Substitutions in a Minibinder Against a YceI Family Protein

The target is a YceI family protein from Dyadobacter, and the binder is a 70-residue minibinder.

Target sequence: MIKYLFFAICIFTPGILTAQTWNVQSTNISFQASMFGADVDGTFKGFKGSVIFDPLHPESASISGSVDAATLTTGNSLRDRHLKEKEQFFEAIKYPRITMKSTKIEKAATGYTGTFDLTLKTVTKSVKIPFTFLKTGSNAIIKANVEINRKDWKFGGNPIGMSDKVKLNFELNLSPVNL

Starting binder sequence: SVLDKMSKKEKKEIKDDVLDILMEIAQNDAKTVAQAVDLAIEKVKERGKKGDPKAEAMLEMLRKKRASLN

Co-folded model of the target and the binder:
């Protein structure tokens, strides 16, 4: 008896409304690298992007964003200047935006997996990023952690003592766009 | 030791300054980590001769790093 009622409701409800747009209220976008065996943490600000995501229809989702390379801070002003200005690093004046754009989003066992084109200066590489989407009331949070190899972007050259692996962390705090 | 008498914040400042010197040397002058540390030690010694109050702490950190490379 109840089974047939729920079946009818599902037929008419989910397939018509597959997209939800979100406002990005705040972000925490950070990285960690190792230099001479010491951790160096950095953050970016100036997020601009688009989040279209319905947890019931991840295949219809579109997530893109960029950050302002000039907002880089690692907590040391001389290091930050070197990272922003030197040719092997960000060159933040010449390349002001670091961008990520989804090409595929799919359900995974404990959340979602997004395939993103990450563009850093002139190099674009595809990265698979596991992420979570947690709804809290009408708001939501996207969280992701991924490790990349900076040499795939030809970033940072081959200085001795600098790690190839870089840990990335993303947190997007979202509110719904009400139409 | 000079480092043992420092606060956590002061040690972080010394570490960051040492990493700065090492990064510059590694980009320009050195082919190995050991060579970069040796060059950094000489550079910090010169700064100490010119009165840099952080030189002694930086040297302690660099010498500990150098010993770990043998």
């Amino acid at each position: 008896m109840i089974k047939y009622l729920f079946f009818a409701i599902c037929i008419f409800t989910p397939g018509i409304l597959t997209a939800q747009t979100w406002n990005v209220q705040s972000t925490n976008i950070s990285f960690q690298a190792s230099m001479f065996g010491a951790d160096v943490d950095g953050t970016f600000k100036g997020f601009k992007g688009s989040v279209i995501f319905d947890p019931l229809h991840p295949e219809s989702a579109s997530i893109s964003g960029s950050v302002d390379a000039a907002t880089l801070t690692t907590g040391n002003s001389l290091r930050d200047r070197h990272l922003k200005e030197k040719e092997q690093f960000f060159e933040a004046i010449k390349y002001p935006r670091i961008t990520m754009k989804s090409t595929k989003i799919e359900k995974a066992a404990t959340g979602y997996t997004g395939t993103f084109d990450l563009t850093l200066k002139t190099v674009t590489k595809s990265v698979k990023i596991p992420f979570t989407f947690l709804k809290t009331g009408s708001n939501a949070i996207i969280k992701a952690n991924v490790e990349i190899n900076r040499k795939d972007w030809k970033f940072g050259g081959n200085p001795i003592g600098m790690s190839d692996k870089v840990k990335l962390n993303f947190e997007l705090n979202l509110s719904p766009v009400n139409l | 030791s000079v480092l043992d008498k420092m606060s956590k914040k002061e040690k972080k400042e010394i570490k960051d300054d040492v990493l700065d010197i090492l990064m510059e040397i590694a980009q320009n002058d050195a082919k190995t980590v050991a060579q970069a540390v040796d060059l950094a030690i000489e550079k910090v010694k010169e700064r100490g001769k010119k009165g840099d109050p952080k030189a002694e702490a930086m040297l302690e950190m660099l010498r500990k790093k150098r010993a770990s490379l043998n």

Every structure and every effect on binding described here is computed from models, and none has been tested in the laboratory.

The first mutant carries D20N, with the starting design as the incumbent. Predicted affinity of the binder for the target following D20N, relative to that incumbent, increases by a large margin. Position 20 lies in helix 1 of the binder, where Asp20 rests against the target's Leu78. Asn20 keeps that contact and adds a hydrogen bond to the target's Asn76. A neutral amide probably suits this polar spot better than a carboxylate does. The gain comes even though the binder's Lys12 now sits close to the target's Arg79, two like charges. D20N is carried forward.

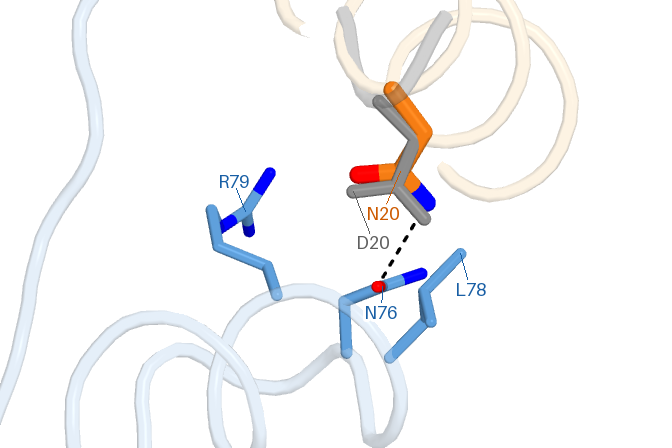
Close-up of D20N, with the old side chain in gray, the new one in orange, and target residues Asn76, Leu78 and Arg79 in blue. The close-ups each come from a single predicted structure, whose polar contacts are dashed; a bond that most other predictions lack is treated as absent in the text.

The next mutant adds L22K to the incumbent. Once L22K is in the sequence, affinity is predicted to be far lower. Leu22, also in helix 1, lies against the target's Phe36, an aromatic residue in a loop. With Lys22 the model settles on no reliable placement, so there are no new contacts to interpret. A likely reason is that a charged side chain is a poor substitute for a greasy one beside an aromatic ring. The incumbent keeps Leu22.

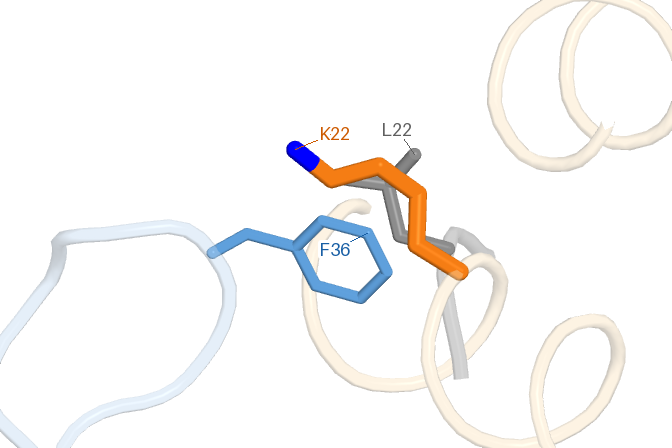
Close-up of L22K, with target residue Phe36 drawn.

Another mutant carries A26Q. As for A26Q, the binder ends up binding worse, according to the prediction. Ala26 is a small helix 1 residue that touches the target's Phe36 and Ile160. Gln26 keeps both contacts, reaches Pro159 as well, and forms a hydrogen bond to the backbone of Ile160. On paper that is a richer set of contacts, so the list does not explain the loss; the extra bulk and polarity may cost more than they return. Ala26 stays.

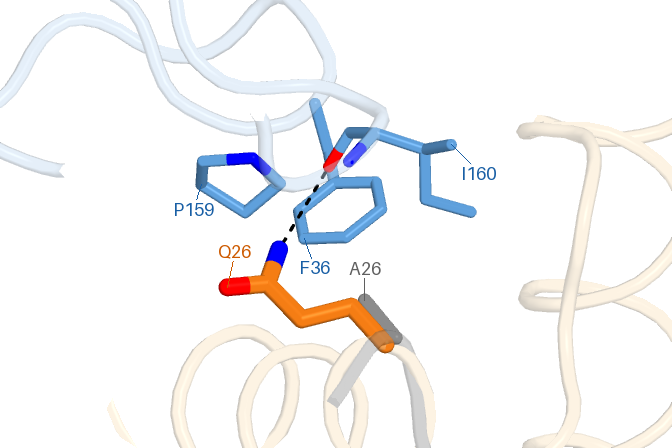
Close-up of A26Q, with target residues Phe36, Pro159 and Ile160 drawn.

In the next mutant the substitution is K15L. After K15L, the binder is predicted to bind tighter than the incumbent. Lys15, in helix 1, makes a hydrogen bond to the backbone of the target's Asp39. Leu15 gives that up and instead rests against the target's Ala38. The trade plausibly pays because a nonpolar side chain suits a nonpolar neighbor. K15L joins D20N in the incumbent.

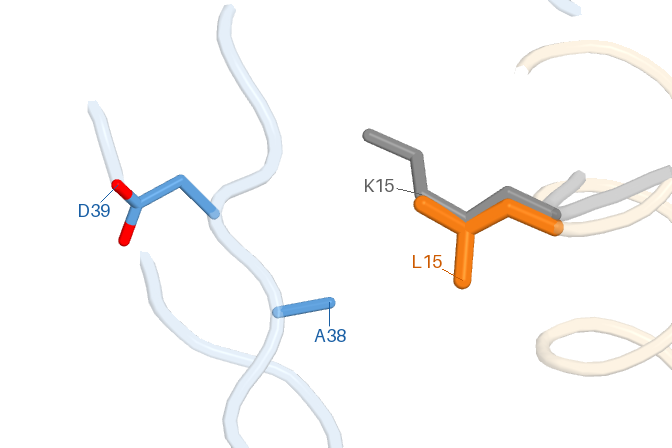
Close-up of K15L, with target residues Ala38 and Asp39 drawn.

M23W comes next. Predicted affinity of the binder for the target following M23W, with the incumbent as reference, is maintained. Met23, in helix 1, touches the target's Met35, Pro159 and Met162. Trp23 holds on to Met35, loses the other two and picks up Phe89, while the nearby Ala26 gains contact with Phe36. Both side chains are large and nonpolar, which may be why the exchange comes out roughly even. With no clear advantage, the substitution is not adopted, and Met23 remains.

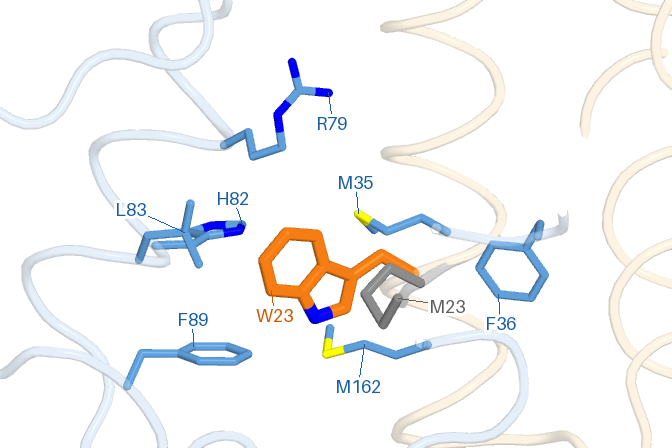
Close-up of M23W, with target residues Met35, Phe36, Arg79, His82, Leu83, Phe89 and Met162 drawn.

N20W returns to position 20. Once N20W is in the sequence, affinity is predicted to be far lower. Asn20 has its hydrogen bond to the target's Asn76 and its contact with Leu78. Trp20 keeps Leu78 and spreads onto Arg79 and His82, but the hydrogen bond is gone. More surface contact does not appear to make up for losing a compact polar group here. The incumbent retains Asn20.

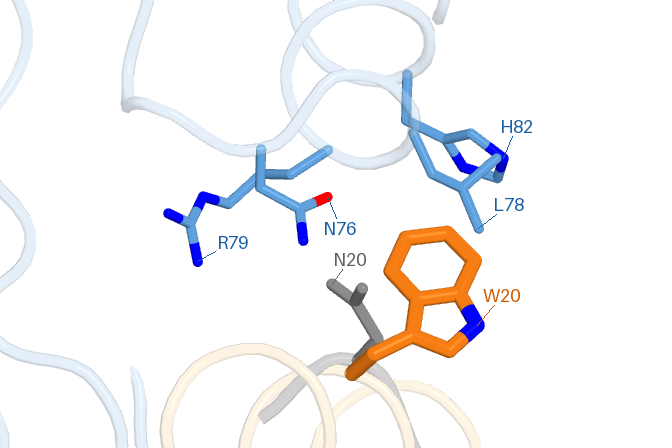
Close-up of N20W, with target residues Asn76, Leu78, Arg79 and His82 drawn.

The mutant that follows carries D16E, which lengthens an acidic side chain without changing its charge. As for D16E, the binder ends up binding far worse in the prediction. Asp16, in helix 1, pairs with the target's Arg79 in a salt bridge and also touches Asn76. Glu16 preserves the salt bridge but loses Asn76. The binder's Lys12 also moves out of Arg79's vicinity, which by itself should do no harm. The likely lesson is that size matters here as well as charge. Asp16 stays.

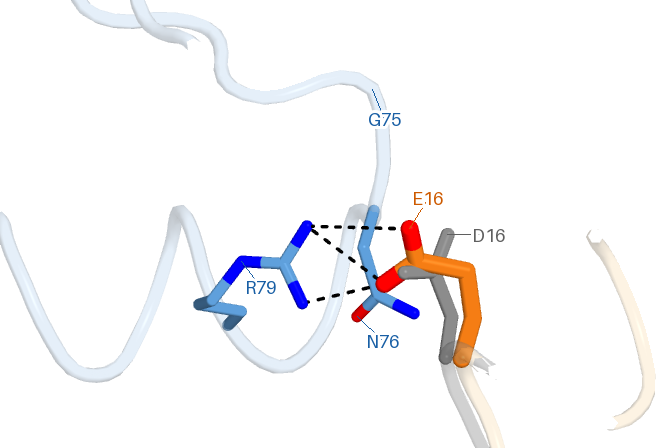
Close-up of D16E, with target residues Gly75, Asn76 and Arg79 drawn.

N20D puts the original aspartate back at position 20, now alongside Leu15. After N20D, the binder is predicted to bind much more loosely. Asn20's hydrogen bond to the target's Asn76 disappears, and Asp20 makes only marginal contact with Asn76, Leu78 and Arg79. Elsewhere, Met23 gains contact with Phe36. An acid near Arg79 might be expected to help, yet the prediction again favors the neutral amide, in line with the effect of D20N. Asn20 remains in the incumbent.

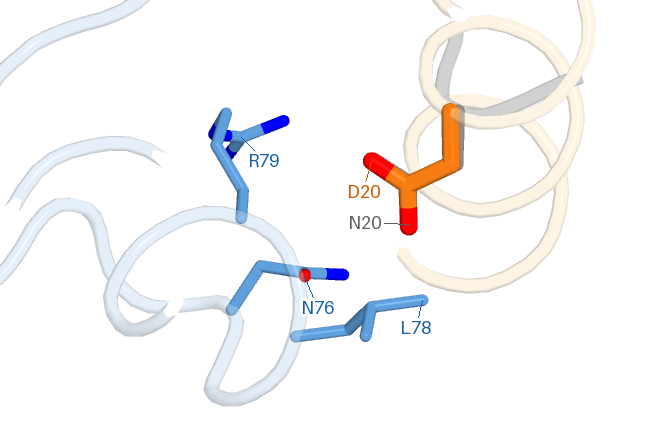
Close-up of N20D, with target residues Asn76, Leu78 and Arg79 drawn.

K12R exchanges one positively charged side chain for another. Predicted affinity of the binder for the target following K12R, with the incumbent as reference, increases. Lys12, in helix 1, has only an unfavorable closeness to the target's Arg79, like charge near like charge. Arg12 is still near Arg79, but it also forms a hydrogen bond to the backbone of Asp39, the same residue whose backbone Lys15 once engaged. That new bond probably outweighs the unrelieved repulsion. The incumbent now carries D20N, K15L and K12R.

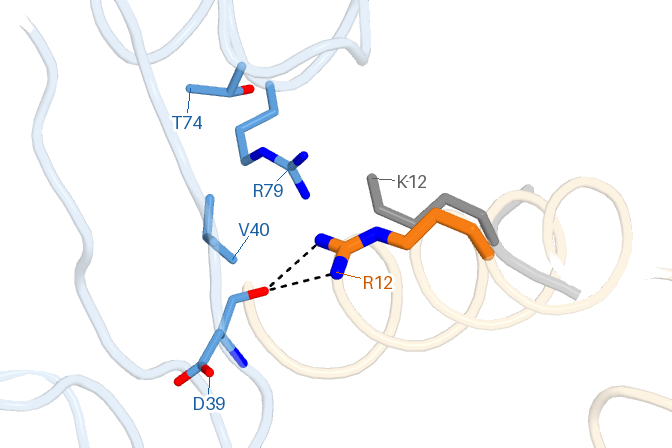
Close-up of K12R, with target residues Asp39, Val40, Thr74 and Arg79 drawn.

L22Q tests an uncharged polar side chain at position 22. Once L22Q is in the sequence, affinity is predicted to be far lower. Leu22 lies against the target's Phe36, and Gln22 still does; Ala26 even gains a contact with the same residue. Contact alone is evidently not enough in the model. The likely difference is polarity, since an amide is less at home than a hydrocarbon against an aromatic surface. Leu22 is kept.

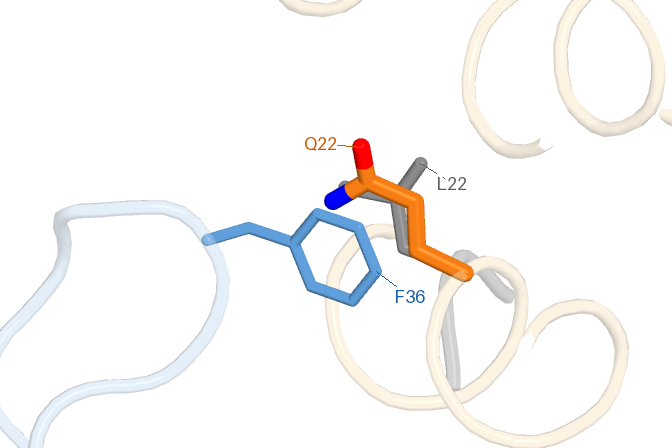
Close-up of L22Q, with target residue Phe36 drawn.

V33Y moves to helix 2 of the binder. As for V33Y, the binder is predicted to end up binding worse. Val33 touches the target's Phe36. Tyr33 keeps that contact, adds Ile160 and Gly161, and forms a hydrogen bond to the backbone of Phe36. Around it, Ala26 gains contact with Phe36 while Leu19 loses it. The contacts mostly grow, so they do not account for the decline; the larger side chain may simply disturb its surroundings. Val33 stays.

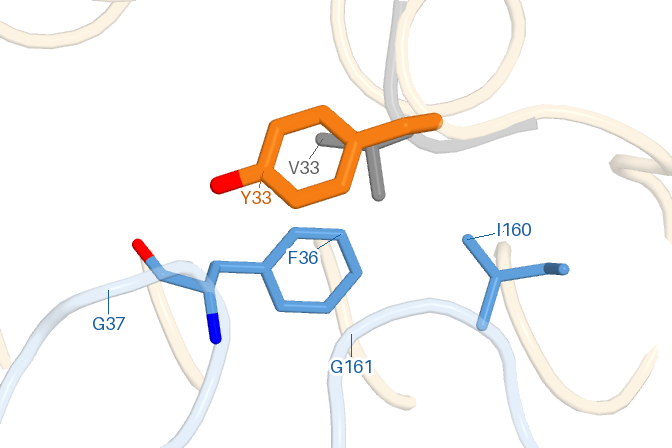
Close-up of V33Y, with target residues Phe36, Gly37, Ile160 and Gly161 drawn.

L22P places a proline within helix 1. After L22P, the binder is predicted to bind far more loosely. Leu22's contact with the target's Phe36 has no dependable replacement, because the model finds no trustworthy arrangement for this mutant. Proline is nonpolar, so polarity is not the issue; it fits poorly inside a helix, which probably upsets the segment that carries most of the interface. The incumbent is unchanged.

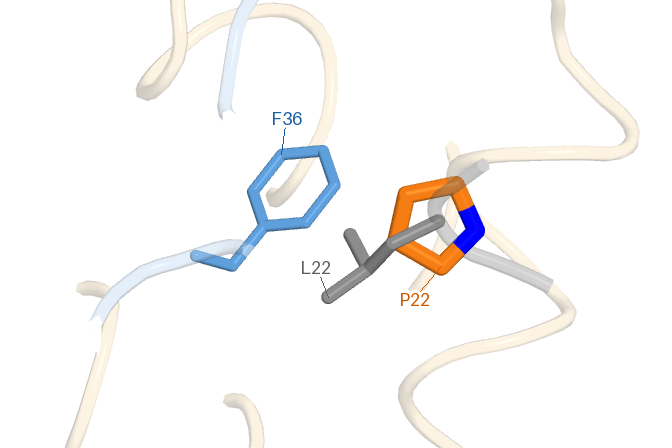
Close-up of L22P, laid onto the earlier design's pose, with target residue Phe36 drawn.

A26L enlarges the small residue at position 26 while keeping it nonpolar. Predicted affinity of the binder for the target following A26L, relative to the incumbent, decreases sharply. Ala26 touches the target's Ile160; Leu26 loses that contact and meets Phe36 instead. Like glutamine before it, leucine is bulkier than alanine, so limited room is a reasonable inference for both results. Ala26 is retained.

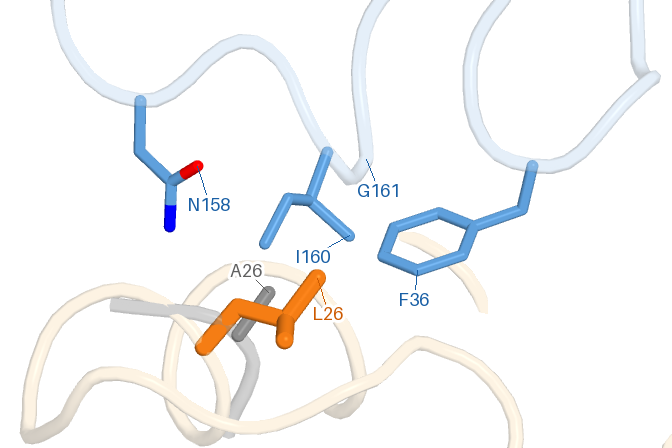
Close-up of A26L, with target residues Phe36, Asn158, Ile160 and Gly161 drawn.

L19E brings a negative charge to position 19 in helix 1. Once L19E is in the sequence, affinity is predicted to be far lower. Leu19 nestles among the target's Met35, Phe36 and Ala38, all nonpolar. For Glu19 the model offers no reliable pose, and so no contacts to compare. A charged group is probably unwelcome in such greasy company. Leu19 stays in place.

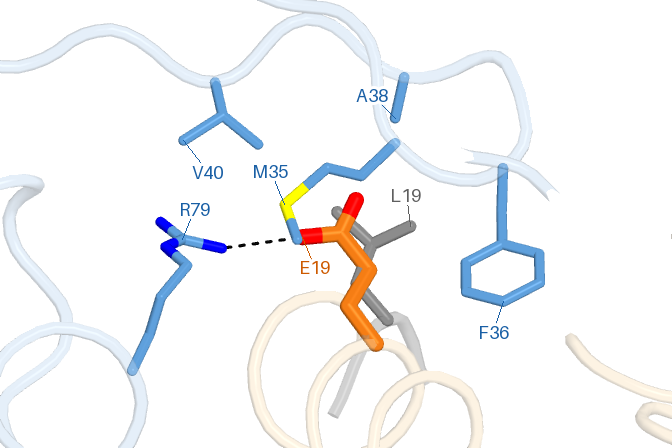
Close-up of L19E, with target residues Met35, Phe36, Ala38, Val40 and Arg79 drawn.

Q27Y introduces an aromatic side chain near the end of helix 1. As for Q27Y, the binder ends up binding better, by prediction. Gln27 makes a hydrogen bond to the target's Lys86. Tyr27 gives that up, but it lies against Gln88, Phe89, Gly156, Pro159 and Met162 and forms a hydrogen bond to the backbone of Gly156. Ala26 gains contact with Phe36, and Leu19 loses it. The benefit plausibly comes from a broad aromatic side chain that can still hydrogen-bond. Q27Y is carried forward.

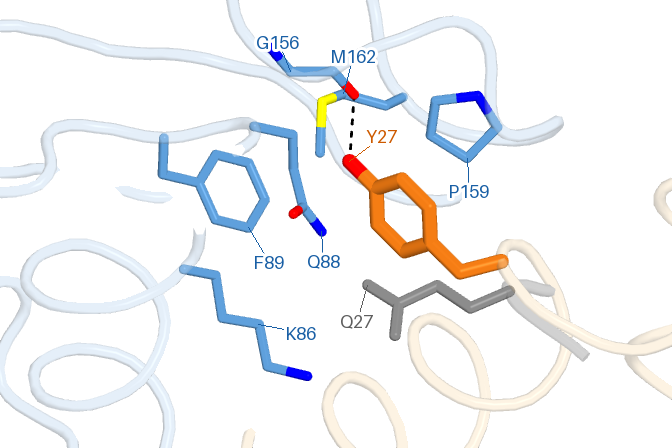
Close-up of Q27Y, with target residues Lys86, Gln88, Phe89, Gly156, Pro159 and Met162 drawn.

The overall best design therefore combines D20N, K15L, K12R and Q27Y, and its predicted affinity is far higher than that of the starting design.

Best binder sequence: SVLDKMSKKEKREILDDVLNILMEIAYNDAKTVAQAVDLAIEKVKERGKKGDPKAEAMLEMLRKKRASLN

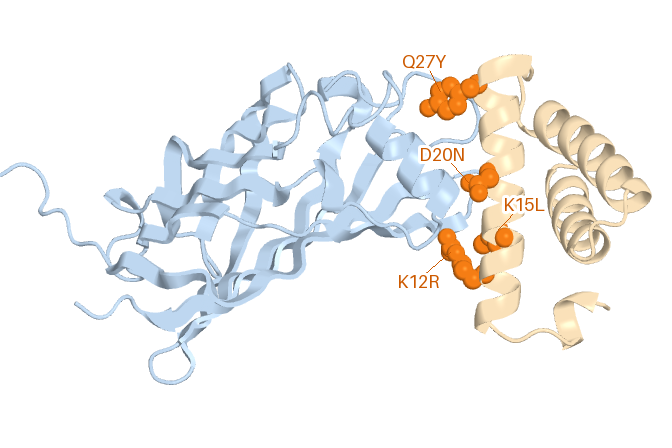
The whole complex, with the target in pale blue, the binder in pale orange, and the side chains that differ from the starting design as orange spheres.

Taken together, the predictions favor a binder that meets this target mainly through one face of helix 1. Its center should be nonpolar: leucine at 19 and 22, facing Met35, Phe36 and Ala38 of the target. The charged residues tried at these two positions are both predicted to be costly, and at 22 so are an uncharged polar group and a proline. Leucine at 15 extends this greasy strip beside Ala38. Position 23 accepts either methionine or tryptophan, so a large nonpolar side chain seems to be what matters there.

The polar edge asks for more precision. Asparagine is favored at 20, where both aspartate and tryptophan are predicted to do much worse, and aspartate at 16, where the longer glutamate ranks far lower despite keeping its salt bridge to Arg79. Arginine at 12 is preferred to lysine, probably for its bond to the Asp39 backbone. At 27, tyrosine improves on glutamine in the predictions, probably by covering the surface around Phe89 and Pro159.

Small residues deserve protection too. Alanine at 26 outperforms both larger side chains tried, and valine at 33 outperforms tyrosine, though only that one alternative is tested. Those cases, like L22Q, carry a general caution: a longer list of contacts does not guarantee a better predicted binder. For this target, the models favor matching size and polarity to each spot over simply adding contacts.